A binder for this site on a bacterial low molecular weight protein-tyrosine-phosphatase has to satisfy a mixed surface. Aromatic rings offer broad faces for packing, but they lie among hydroxyls, backbone groups and charges that are costly to remove from water unless they find a new partner. Here a 93-residue minibinder takes on that problem through a ranked series of single edits, each made on the running best. All structures and binding outcomes are computed, not measured.

Target sequence: MKIAFICLGNICRSPMAEFVMKDMTNKHIINSFATSAYHIGEDMHKGTKELLIKNNIKCDNFICRQISLEDVKYHDIIFALDDEILNTLQNRFQEHKNKIQSFCTYCNLGYKNVPDPWYSGNFEEVYMIIKHSCKNILKAIDEENINCN

Starting binder sequence: GGLEEMLWILREFRRLLNYFKKLERYAEERGLTEEARAVRRGKRFIRREWRRAQRLYRRYGGNVSEKDKEELFDAIREIHRIMLALEDRLWGQ

The starting binder meets the target with helices 1 and 3. Helix 1 lies along the target loop that carries A37, Y38 and H39, and also reaches target W118. Helix 3 runs from target Y119, past L8 and S36, to R92. Several residue numbers recur on both chains, so keep track of which partner is meant.

## Design 1: L84V

Predicted binding by the L84V variant surpasses that of the starting design. On binder helix 3, leucine rests against target L8 and T35. The shorter, beta-branched valine keeps only the L8 contact, and binder H80 also stops packing against target W118. Valine may sit more comfortably here, but the contacts show only losses and do not explain the gain. L84V is carried forward as the running best.

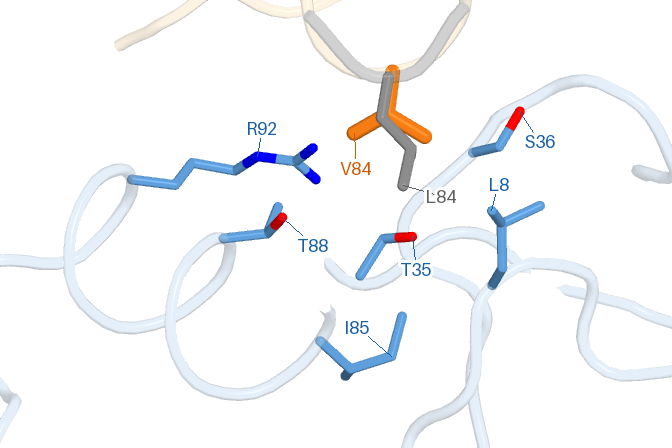
Binder edit L84V beside target L8, T35 and S36, with the old side chain in gray, the new one in orange and target residues in blue. Dashes in these pictures mark polar contacts in a single prediction; the description keeps to bonds found in a majority of the models.

## Design 2: V84A

Carrying V84A, the binder is predicted to attach about as firmly as the running best. Alanine's methyl group only grazes target L8, where valine packs properly. Binder R81 loses its packing and salt bridge with target E84, while binder H80 regains target W118. Either these changes offset one another or close packing on L8 contributes little. Valine stays.

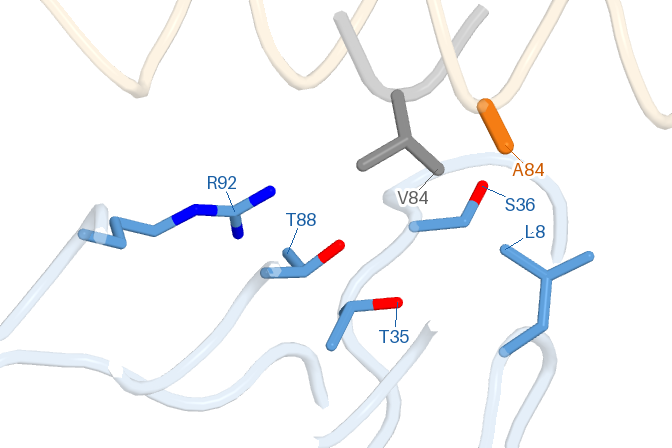
Binder edit V84A, shown with target L8, T35 and T88.

## Design 3: E87N

With E87N, the binder is expected to bind far less tightly. Glutamate on helix 3 lies against target S36 and hydrogen-bonds both to that serine and to the backbone of target A37. With asparagine, no reliable bound arrangement emerges, so there are no new contacts to inspect. Asparagine can form hydrogen bonds, but it is shorter and neutral, which suggests that this loop needs glutamate's reach, its charge or both. The edit is dropped.

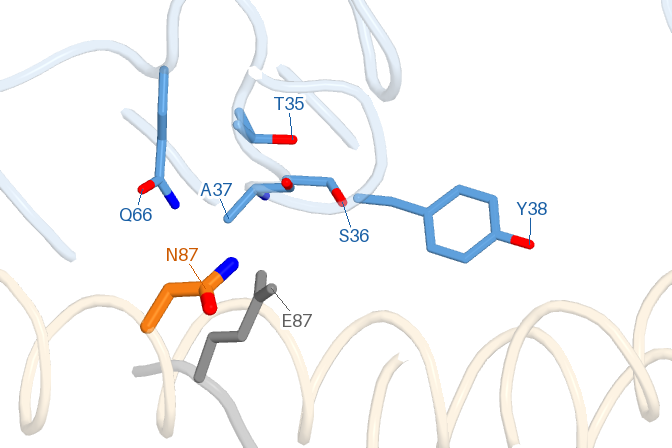
Binder edit E87N near target S36, A37 and Q66.

## Design 4: D88E

In the D88E mutant, predicted target binding is essentially preserved. Aspartate on helix 3 forms a salt bridge with target R92. Glutamate keeps the bridge, and its longer chain adds packing against target T88 and R92. Elsewhere, binder H80 picks up target W118, while binder R15 loses its hydrogen bond to target H39. Since arginine is long and flexible, it can plausibly meet either acid. The running best keeps D88.

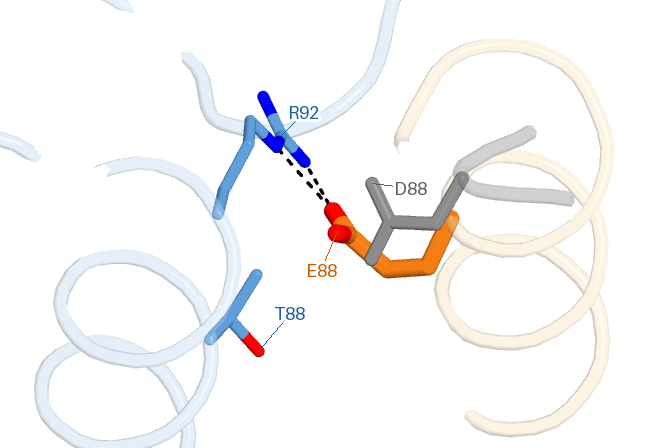
Binder edit D88E with target T88 and R92.

## Design 5: M83N

The modelled grip of the M83N variant neither tightens nor loosens appreciably. Methionine on helix 3 leans on the ring of target Y38, whereas asparagine hydrogen-bonds to target S36. Its neighbours adjust too. Binder H80 gains packing on target Y38 and loses its hydrogen bond to target Y119, and binder E87 adds packing on target A37 and a hydrogen bond to target Q66. This looks like an even trade between a nonpolar contact and a more polar arrangement. M83 is retained.

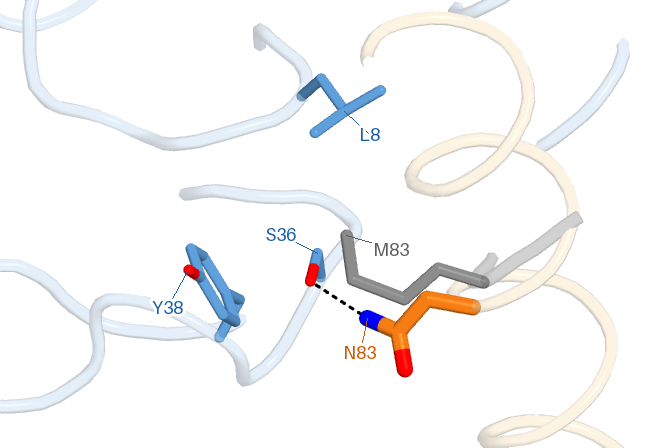
Binder edit M83N among target L8, S36 and Y38.

## Design 6: V84Y

For the V84Y variant, we'd expect binding to be on par with the running best's. Tyrosine keeps valine's contact with target L8 and extends to target S36. Binder H80 gains target W118, but binder E12 loses it, and binder R81 gives up its packing and salt bridge with target E84. Alanine, valine and tyrosine thus fare alike despite their different sizes, so bulk alone cannot explain why leucine ranks lower. Valine remains.

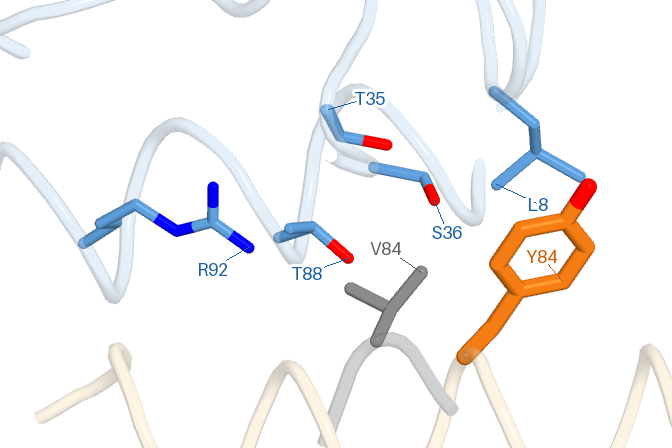
Binder edit V84Y alongside target L8, T35 and S36.

## Design 7: E87V

Computed binding by the E87V variant trails that of the running best by a wide margin. The binder can no longer be placed on the target with confidence. Valine's side chain has no polar atoms to reproduce glutamate's hydrogen bonds to target S36 and the A37 backbone, and it would probably leave those groups without a partner. E87 stays.

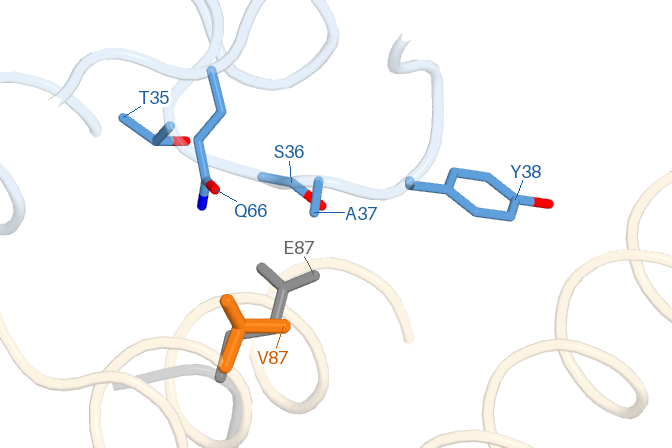
Binder edit E87V, laid onto the earlier design's pose, with target S36, A37 and Y38.

## Design 8: L16Y

Carrying L16Y, the binder is predicted to attach less firmly. Leucine on helix 1 packs against target Y38, and so does tyrosine, so the differences lie elsewhere. Binder E12 loses its packing on Y38, binder H80 its hydrogen bond to target Y119, and binder R81 its packing on target E84. In return, binder Y19 hydrogen-bonds to the target A37 backbone and binder W91 meets target R92. The larger, more polar side chain may shift how the binder sits, at a net cost. Leucine is kept.

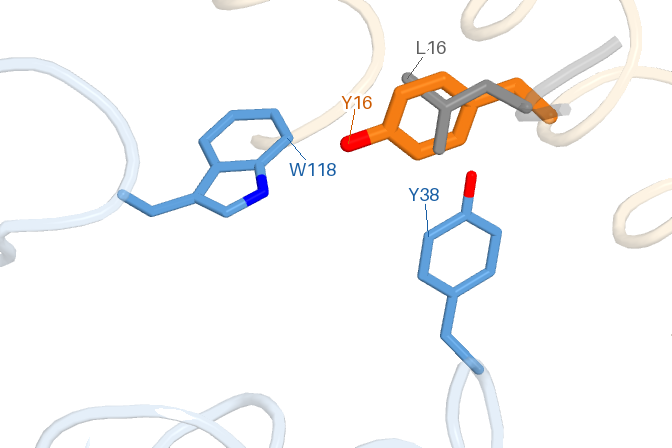
Binder edit L16Y with target Y38 and W118.

## Design 9: W8K

With W8K, the binder is expected to bind much more tightly. This helix 1 tryptophan packs against target W118 in the starting design, but in the running best it merely brushes target H45. Lysine lies against W118 and hydrogen-bonds to its backbone.

The likely reason is lysine's dual character: its methylene chain can cover an aromatic surface while its ammonium tip donates to a backbone carbonyl. A large hydrophobic residue offers little if it is not placed against a partner. W8K joins L84V in the running best.

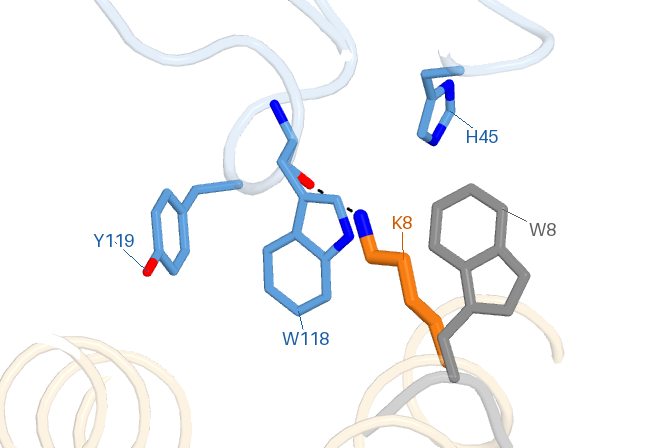
Binder edit W8K near target H45, W118 and Y119.

## Design 10: Y19I

In the Y19I mutant, predicted target binding is greatly diminished. Tyrosine on helix 1 spans target A37 and Y38, whereas isoleucine reaches only Y38. Binder W91 also leaves A37, in favor of target R92 and F93. Binder H80 loses target L8, and binder V84 gains target T88. A reasonable inference is that a short, branched side chain leaves A37 uncovered, and that the new contacts cannot compensate. The edit is not carried forward.

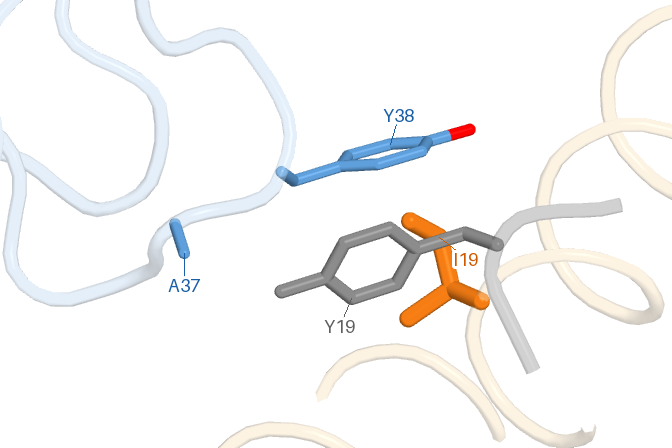
Binder edit Y19I beside target A37 and Y38.

## Design 11: Y19M

The modelled grip of the Y19M variant on the target loosens. Methionine contacts target A37 and Y38 just as tyrosine does, so the contacts alone do not account for the loss. A flat, rigid ring may cover this loop better than a flexible chain that must become ordered on binding. Keeping A37 within reach could explain why methionine costs less than isoleucine. Y19 stays.

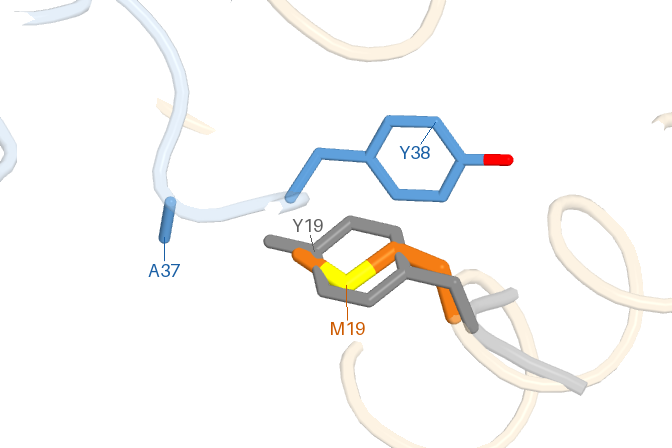
Binder edit Y19M, shown with target A37 and Y38.

## Design 12: L16F

For the L16F variant, we'd expect binding roughly level with the running best's. Phenylalanine takes over leucine's packing against target Y38. Binder E12 loses its own packing on that ring, while binder I76 gains target Y119. An aromatic ring is therefore tolerated at binder position 16. This points to the hydroxyl as a possible source of the L16Y penalty, although that edit is made on a binder without W8K. L16 is retained.

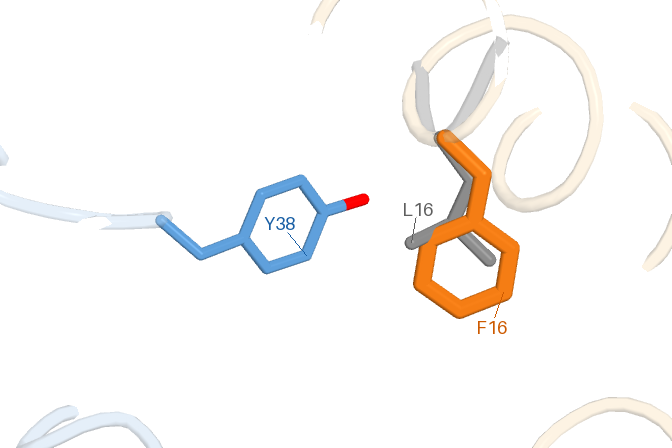
Binder edit L16F next to target Y38.

## Design 13: E87Y

Predicted binding by the E87Y variant falls far behind that of the running best. The model yields no trustworthy placement for this binder. Tyrosine does carry a hydrogen-bonding group, but at the end of a bulky, neutral ring, which probably cannot meet target S36 and the A37 backbone as the carboxylate does. Glutamate remains.

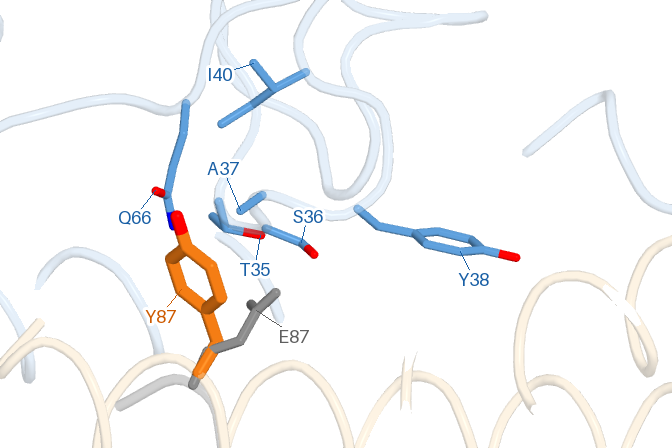
Binder edit E87Y, superimposed on the earlier design's pose, with target S36, A37, I40 and Q66.

## Design 14: E87T

Carrying E87T, the binder is predicted to attach much less firmly. Threonine makes only glancing contact with target T35, Q66 and R92, and glutamate's hydrogen bonds to target S36 and A37 are gone. Binder W91 also loses A37, while binder V84 gains target T88. Threonine seems too short to reach the same partners. With an amide, a hydrocarbon, a phenol and an alcohol all faring poorly, a well-placed carboxylate looks central to this interface. E87 is kept.

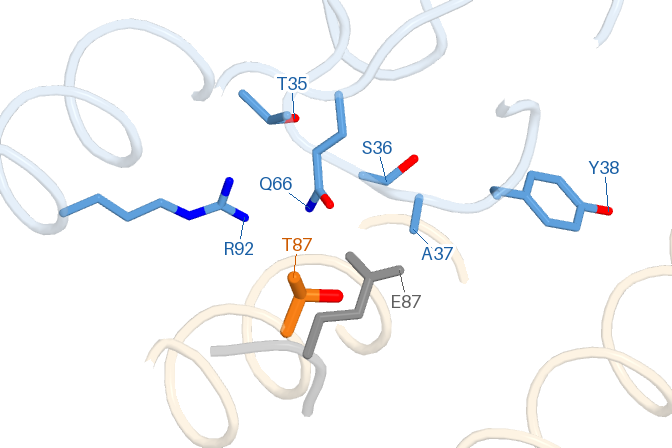
Binder edit E87T among target T35, S36, A37, Q66 and R92.

## Design 15: L16P

With L16P, the binder is expected to bind far more weakly. Proline still touches target Y38, as leucine does, but other helix 1 contacts give way. Binder E12 loses its hydrogen bond and packing with Y38, and binder K8 loses its hydrogen bond to the target W118 backbone. Binder W91 gains target R92 and F93. Proline lacks the backbone NH that a helix relies on, so it probably distorts helix 1 and displaces the preceding turns. The edit is dropped.

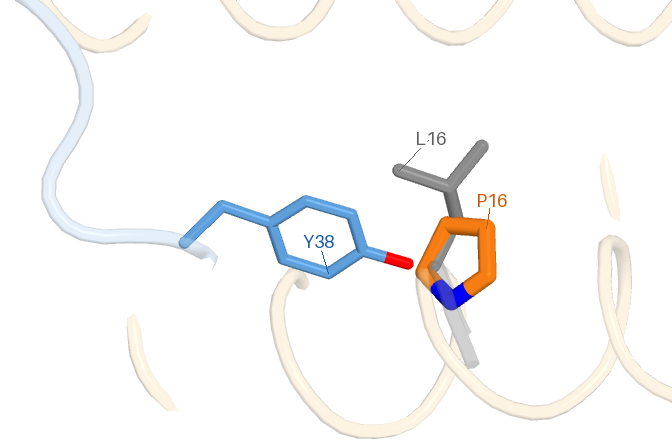
Binder edit L16P with target Y38.

## Design 16: G92F

In the G92F mutant, predicted target binding is enhanced. Glycine, in the loop after helix 3, has no lasting contact with the target. Phenylalanine settles against target R92 and F93, while binder H80 loses target L8. An aromatic ring suits this patch because it can lie against both an arginine side chain and another ring, so the gain probably comes from extending the interface at its edge. G92F is carried forward.

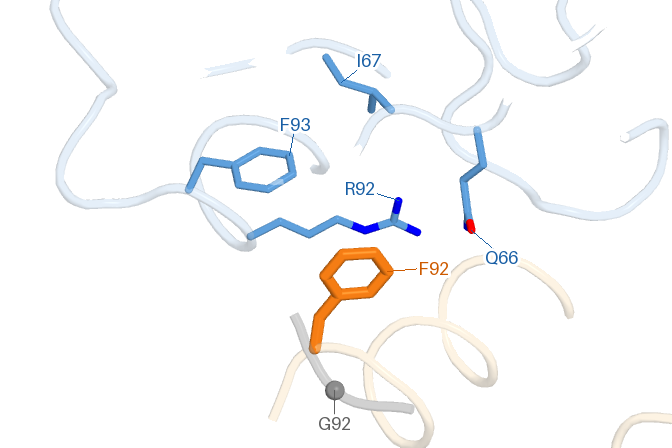
Binder edit G92F near target Q66, I67, R92 and F93.

## The overall best and what the target wants

The best design combines W8K, L84V and G92F. Its modelled interface is confident, and it is predicted to bind far better than the start.

Final binder sequence: GGLEEMLKILREFRRLLNYFKKLERYAEERGLTEEARAVRRGKRFIRREWRRAQRLYRRYGGNVSEKDKEELFDAIREIHRIMVALEDRLWFQ

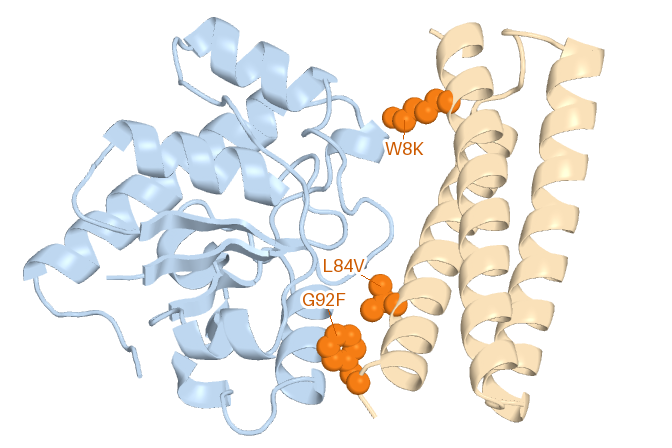
The whole final complex, with the target in pale blue, the binder in pale orange and the side chains changed by W8K, L84V and G92F as orange spheres.

Above all, the predictions favor a binder that satisfies the target loop from S36 to Y38. That means glutamate at binder position 87 for hydrogen bonds to S36 and the A37 backbone, tyrosine at 19 to cover A37 and Y38, and a nonpolar, helix-compatible residue such as leucine or phenylalanine at 16 against Y38. At the edges, they favor lysine at binder position 8 for target W118 and its backbone, and phenylalanine at binder position 92 for target R92 and F93.

Other binder positions allow more freedom. Position 83 accepts methionine or asparagine, 88 accepts either acid opposite target R92, and 84 accepts valine, alanine or tyrosine, with leucine less favored. Binder E12 and R15 add polar contacts to the target's Y38 loop, and binder F73, I76, R77 and H80 engage target W118 and Y119, but no edit tests their importance.

The predictions argue against neutral replacements for binder E87, against trading the ring of binder Y19 for isoleucine or methionine, and against tyrosine or, especially, proline at binder position 16.